# Shaping a minibinder against a CheW-like domain-containing protein

The target was a CheW-like domain-containing protein from Pseudomonadota.

Target sequence: MLRELITFEVEGQVFGLDIMAIREIRAWSPTTRLPRVPSYVAGVVNLRGTVLPVIDLGARLGWRETEATPRHAIIVTQQGQRKRRRKAALLPAPE

Starting binder sequence: MKLLKNSSRAAFLARYILKAKPKGSRTVDGIEITEYENEEGIVFEVYRLTDEQLDEKIRRNESPIRAIRDFNKFPADDLFPLQ

Modelled complex:
């Protein structure tokens, strides 16, 4: 089966994500933090009226929390069935 | 000359959904890698490979590519705070 993966780097290692799940890639912007969430949830962002969770992927995978800057990107993904689609992901972009 | 419609679904997504333009491609170990740049100047690469090639990359190379192939397994509740 042929796969097409967008790649990104976390803690010096290259990871791939199925590009078919990607809906938008944009520059990181400051997030609004949430109470009572796992540490890997960096907060939320408002994207054109829709509030999406921002997941610090490095932290979710067991690394230290990412110190995100405007040089980082966020990748908006869509997960789940057609009727239950939502999500966002924070992915550190190397410089 | 390549016909437009048969590039790949990734090329269509990159161009029309992610609003990115291809900047070039290269082949490394039989894996096609295409670089894109979106309207904000963000650069990303797309690898086009088989499941066998991906498994070999993961097994042979500790870090070059690890697929988060099951990123969609994280349920919405795992990615959103409950309540």

Every structure and outcome below came from computational prediction, and none was confirmed by experiment.

## The paired strand and its flanks

The first variant carried the binder mutations R48V/L54F/R66Q/F74E and ranked far lower than the starting design, which remained the current lead. On the binder's third strand, R48 had formed a salt bridge with target E4, which valine could touch but not neutralize. In a loop, F74 had rested against target R60, whereas glutamate made a backbone hydrogen bond to target K87. Binder position 54 switched from target L5 to R3, and the new Q66 met target F15. The lost salt bridge and aromatic ring were both plausible costs.

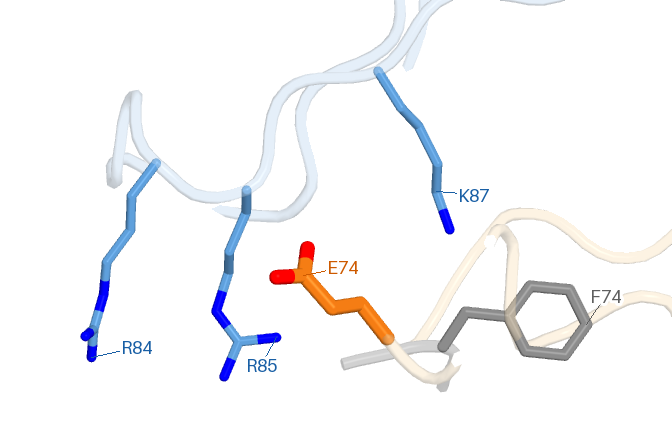
F74E near target R84, R85 and K87, with the old binder laid onto the new pose, the old side chain gray, the new one orange and target residues blue. These views use one predicted model apiece and draw its polar contacts as dashes; the description keeps to bonds found in a majority of the models.

Y47Q/L49I was predicted to bind more tightly and became the current lead. Both third-strand positions kept their contacts: Q47 paired with the backbone of target L5 and lay against target T7, while I49 paired with target R3 and touched target R3 and L5. The pose shifted, and binder R69 no longer sat near the like charge of target R3. That relief, or isoleucine's preference for strands, may have helped.

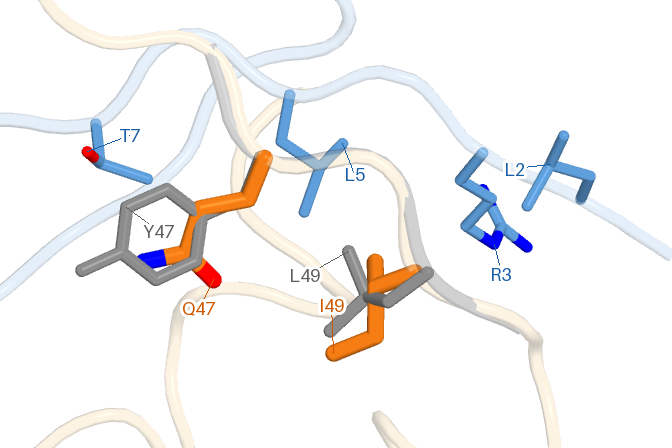
Y47Q and L49I beside target L2, R3, L5 and T7.

L18K/L54H/I68L ranked lower and was discarded. In the binder's first helix, L18 had nestled among target I19 and I22 through I25, but lysine found no lasting partner in the altered pose. Binder positions 54 and 68 made little contact before or after, so putting a charge in place of L18 was the likeliest cause.

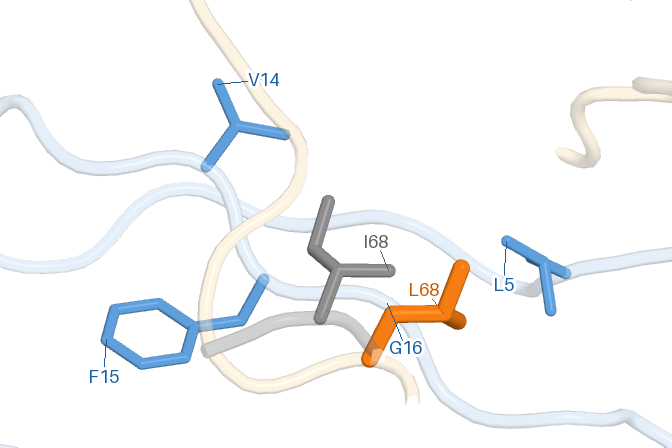
I68L with target L5, V14, F15 and G16.

## The first helix and the C-terminal segment

L13R/V43R/F71R was predicted to strengthen binding, and all three mutations were carried forward. Like the leucine before it, R13 in the first helix lay against target I19 and M20, but it also donated hydrogen bonds to the backbone of target I19, M20 and I22. Arginine can serve such a site because its aliphatic stem covers nonpolar surface while its tip reaches exposed carbonyls. Binder R43 only grazed target P94 and binder R71 had no stable contact, which pointed to R13 without isolating it.

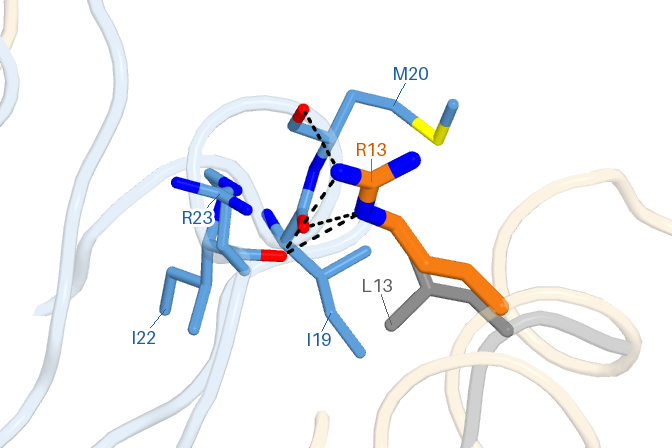
L13R beside target I19, M20, I22 and R23.

A11S/E45L/D78V/F80Y ranked higher and took over as the current lead. In the binder's loops, S11 gained a hydrogen bond to target E4, and V78 settled against target L17 and Q79, where aspartate had only brushed the surface. On the fourth strand, Y80 kept its contact with target L5 and its backbone pairing with target G16, and added a hydrogen bond to target R3. Binder L45 preserved the pairing with target T7. Any of the new contacts could have contributed, as could removing an acid from near target D18.

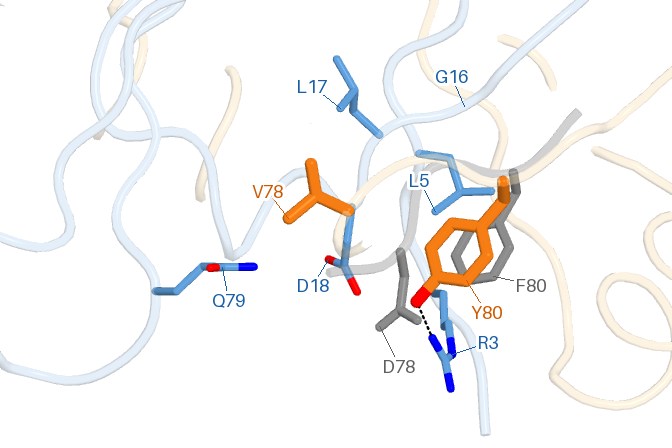
F80Y and D78V with target R3, L5, G16, L17, D18 and Q79.

K21R/P64I/L82I was predicted to bind more weakly and was not kept. The binder's loop residue P64 had fitted against target F15, L61 and W63, whereas isoleucine reached target Q13 and F15. On the fourth strand, I82 still paired with target V14 but traded target L5 and G16 for T7. Binder position 21 stayed out of contact. Both interface mutations preserved hydrophobicity, suggesting that shape mattered.

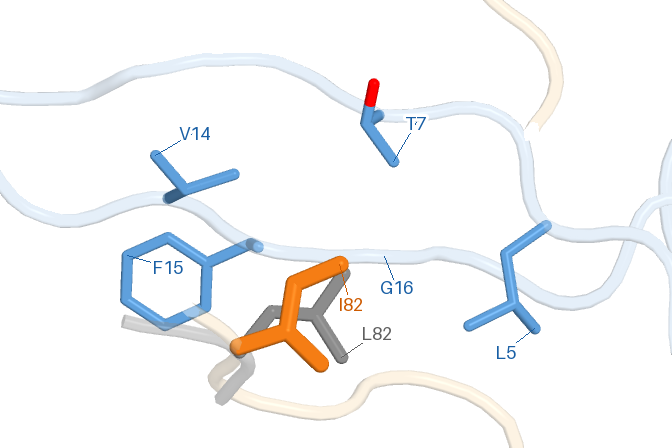
L82I among target L5, T7, V14, F15 and G16.

With S11Y/I65F/L79W, the design ranked far lower than the current lead. All three loop residues grew larger, yet Y11 lost the hydrogen bond to target E4 and F65 lost contact with target F15. Binder W79 stayed on target F8 and L17 but exchanged target L61 for L57. These sites seemed to accommodate aromatic bulk poorly, although the blame could not be divided.

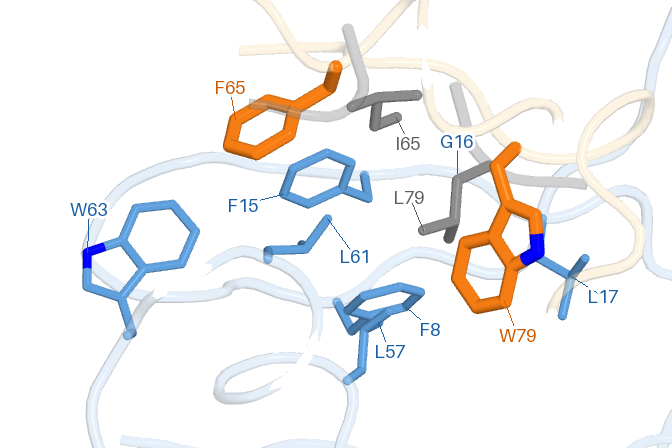
L79W and I65F near target F8, F15, L17, L57, L61 and W63.

## Along the strand pairing

L18F/Q47Y/V78F was predicted to weaken binding, so the current lead stood. Each mutated residue retained its partners, and F78 even added target A21, so their own contacts did not explain the result. Elsewhere, hydrogen bonds from binder S11 to target E4 and from binder N38 to target I25 disappeared, perhaps because the larger rings disturbed the surrounding fit.

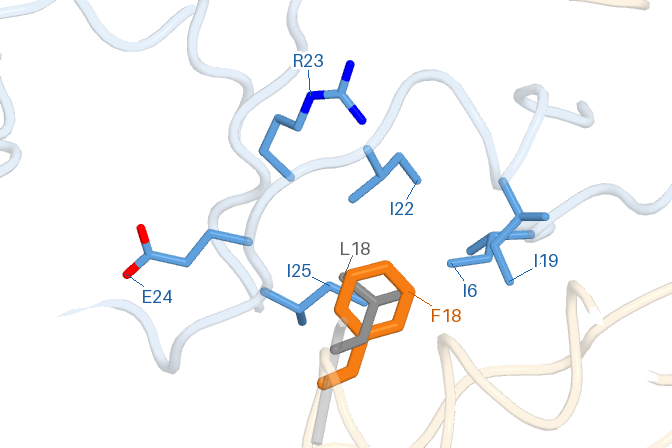
L18F with target I6, I19 and I22 through I25.

V46W/R48N/I68E/Q83L ranked far lower and was dropped. On the binder's third strand, W46 gained a hydrogen bond to target E4, but N48 gave up the salt bridge to that residue and touched target L2 instead. Binder E68 lost isoleucine's contact with target R60 despite their opposite charges, while L83 still paired with target V14. As in the first variant, a large drop accompanied the removal of R48, suggesting that its charge was valuable.

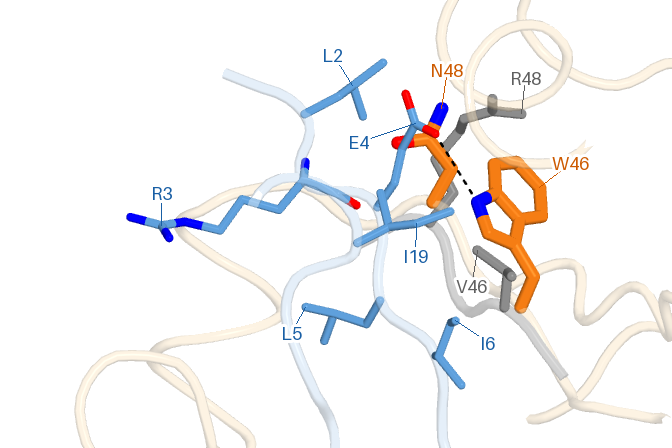
V46W and R48N beside target L2 through I6 and I19.

## The loops on either side

R9K/L18S/F74D was predicted to bind far more weakly than the current lead. Binder F74 had by now settled among target I55, T77, K87, A88 and A89, and aspartate exchanged all of these for a salt bridge with target R60. Binder S18 lost leucine's contacts with target I19, I22, E24 and I25, position 9 remained peripheral, and the pose moved. A new ion pair apparently could not make up for two hydrophobic anchors.

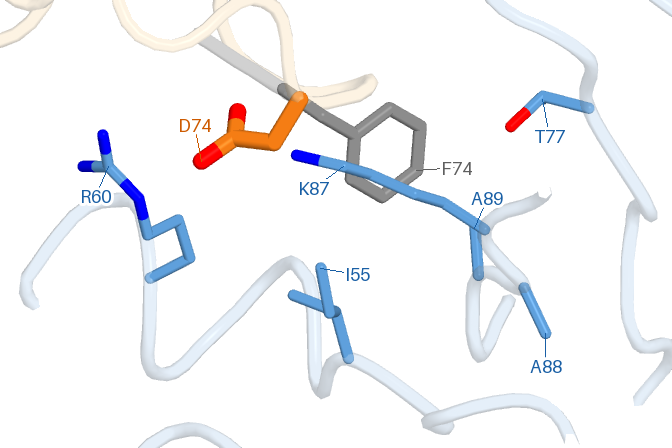
F74D with target I55, R60, T77, K87, A88 and A89.

S25V/P75L ranked lower and was set aside. Position 25, on the binder's first strand, had no persistent target contact in either form. Binder P75 had pressed against target L57 and R60, whereas leucine only skimmed target L17 and L57, and the neighboring F74 lost target I55. Proline's rigid ring may have held this loop in place, though an indirect effect of S25V remained possible.

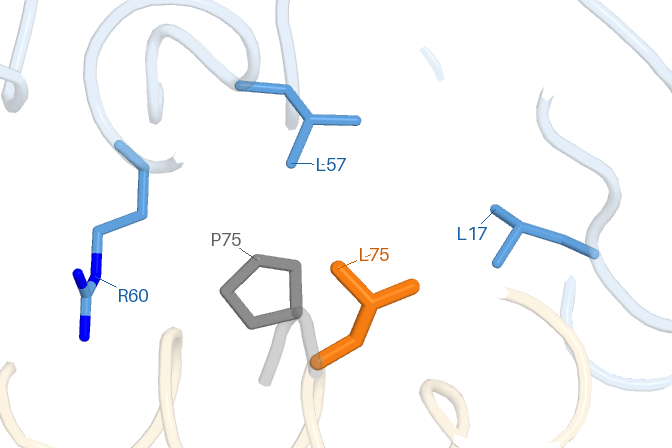
P75L near target L17, L57 and R60.

S11T/R13V/E40D was predicted to weaken binding and was not retained. Binder V13 still covered target I19 and M20 but could not supply arginine's hydrogen bonds to the target backbone. In the loops, T11 lost the bond to target E4, and the shorter D40 no longer reached target R26 or the backbone of target A27. Even conservative mutations thus removed polar contacts, probably by changing reach and orientation.

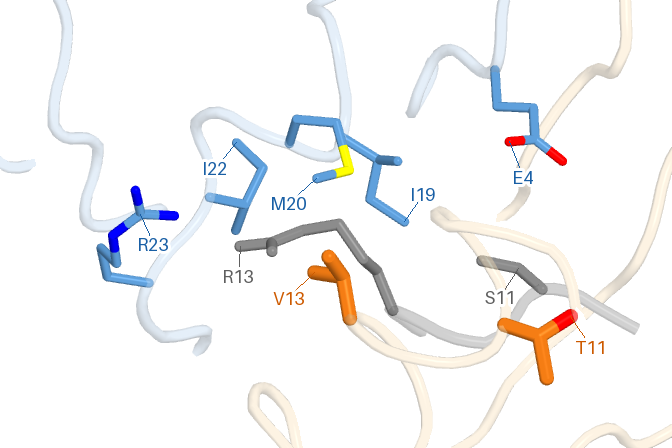
R13V and S11T with target E4, I19, M20, I22 and R23.

The variant F44L/L45R/I68E/F74Y ranked lower, leaving the current lead in place. On the binder's third strand, the smaller L44 kept target I25 but lost target I6, while R45 maintained backbone pairing with target T7. Binder E68 again failed to engage target R60. Of phenylalanine's partners, Y74 retained only target K87, possibly because a hydroxyl fitted poorly in that largely nonpolar site.

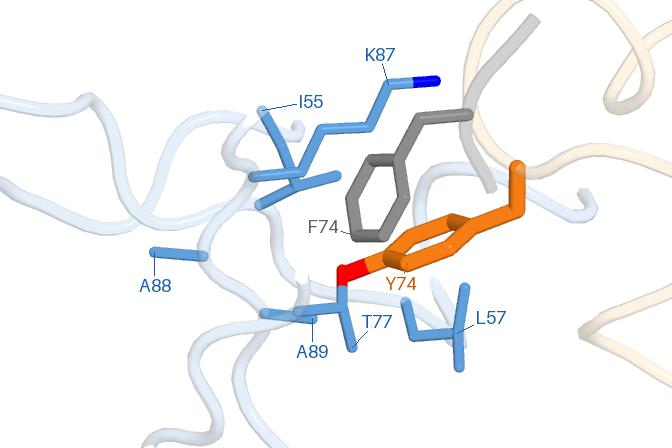
F74Y among target I55, L57, T77, K87, A88 and A89.

I17V/P64I was predicted to bind more weakly and was rejected. In the first helix, V17 preserved the contact with target R23, but in the loop, I64 lost hold of target F15, L61 and W63. As in the earlier variant containing P64I, binder I68 left target R60 and binder F74 left target I55 and A88. The repetition suggested that this proline organized the loop beyond its own contacts.

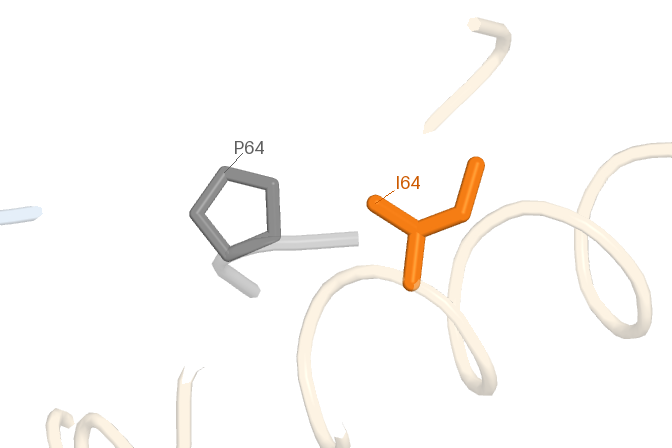
P64I with the old binder laid onto the new pose and no target residue near enough to be drawn.

R43Q/P64S/P75Q ranked far lower than the current lead. Binder R43 had little contact to lose, but both prolines had been well seated. Binder S64 now merely grazed target Q13, and Q75 left target L57 and R60 for glancing contacts with target L17, T77 and Q79. The flexible polar replacements probably sacrificed both nonpolar contact and loop rigidity.

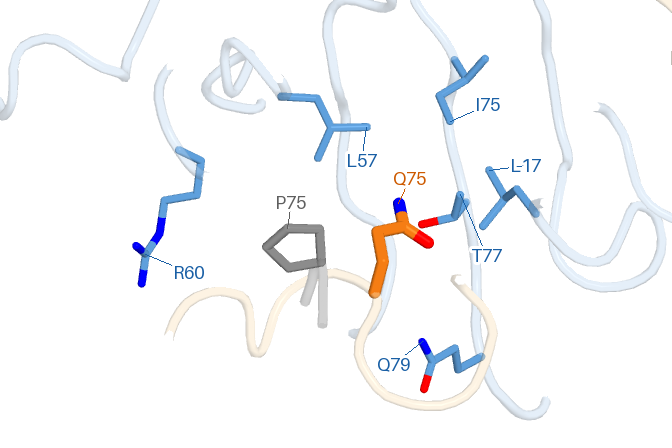
P75Q near target L17, L57, R60, I75, T77 and Q79.

## The target's short helix and neighboring strands

R13T/Q47Y/I65V/L79Q was predicted to weaken binding greatly and was discarded. Binder T13 touched target I19 without bonding to the backbone, V65 lost target F15, and Y47 kept the existing strand contacts. Binder Q79 no longer occupied the patch formed by target F8, L17 and L61, which offered little to a polar amide. The pose also changed, and the large drop plausibly reflected losses at several sites together.

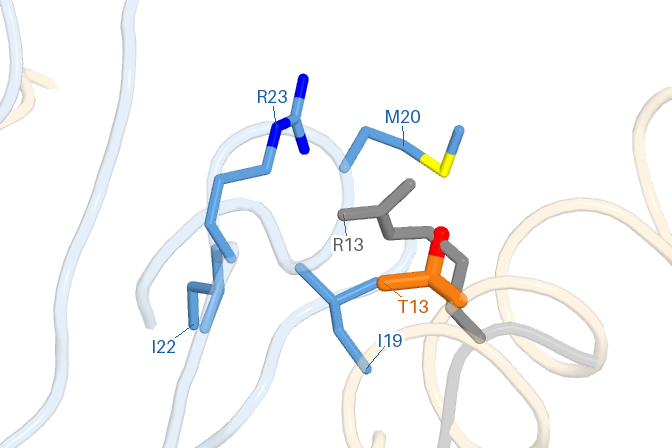
R13T beside target I19, M20, I22 and R23.

R13K/L82S ranked lower and did not replace the current lead. Binder K13 behaved much like arginine, lying against target I19 and M20 and bonding to the backbone of target I19, M20 and I22. Binder S82, however, lost leucine's contacts with target L5, V14, F15 and G16, including the backbone pairing, and the binder repositioned. The contacts therefore implicated L82S more than R13K.

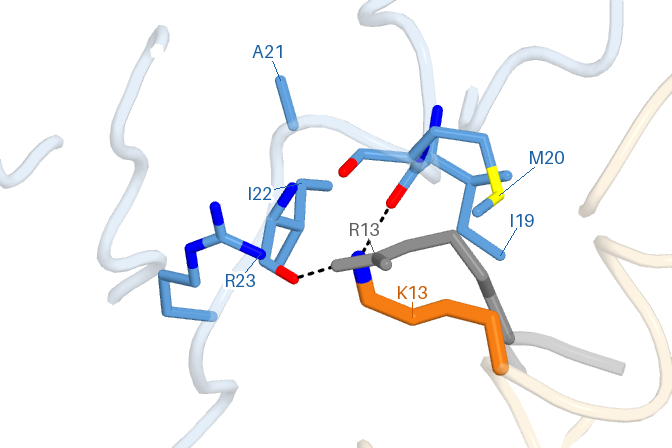
R13K with target I19 through R23.

## What the target wants from a binder

The best design overall was the fifth variant, which ranked far higher than the start and had a confidently predicted interface. It carried A11S/L13R/V43R/E45L/Y47Q/L49I/F71R/D78V/F80Y.

Final binder sequence: MKLLKNSSRASFRARYILKAKPKGSRTVDGIEITEYENEEGIRFLVQRITDEQLDEKIRRNESPIRAIRDRNKFPADVLYPLQ

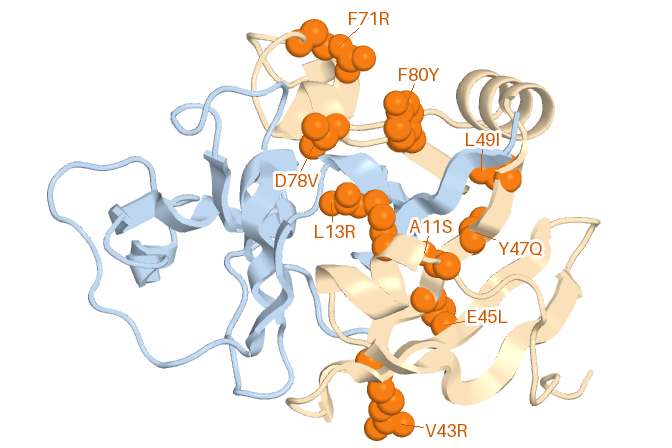
The whole final complex, with the target pale blue, the binder pale orange and side chains that differ from the start as orange spheres.

The predictions favored a binder that paired backbones with two stretches of the target: binder positions 45 to 51 ran along target M1 to T7, and binder positions 80 to 83 along target V14 to G16. Complementary polar groups accompanied this framework, with binder R48 and S11 engaging target E4, and binder D51 and Y80 engaging target R3. The preferred third strand also carried Q47 and I49. At binder position 13, the predictions favored a long, positively charged hydrogen-bond donor that could cover target I19 and M20 while reaching the nearby backbone.

The remaining anchors were hydrophobic and appeared sensitive to shape. The favored binder placed L18 against target I19, I22 and I25, F44 against target I6 and I25, and F74 in the site around target I55 and A88. It set V78 and L79 beside target L17, and L82 over target L5 and V14, while its prolines at 64 and 75 supplied contact and probably steadied the long loop.

The predictions disfavored variants that put charged or polar residues at these anchors, added aromatic bulk at binder positions 11, 65 and 79, replaced either proline, or shortened binder R13, E40 or R48. Because every variant combined mutations, these preferences remained inferences, best supported where different variants pointed the same way.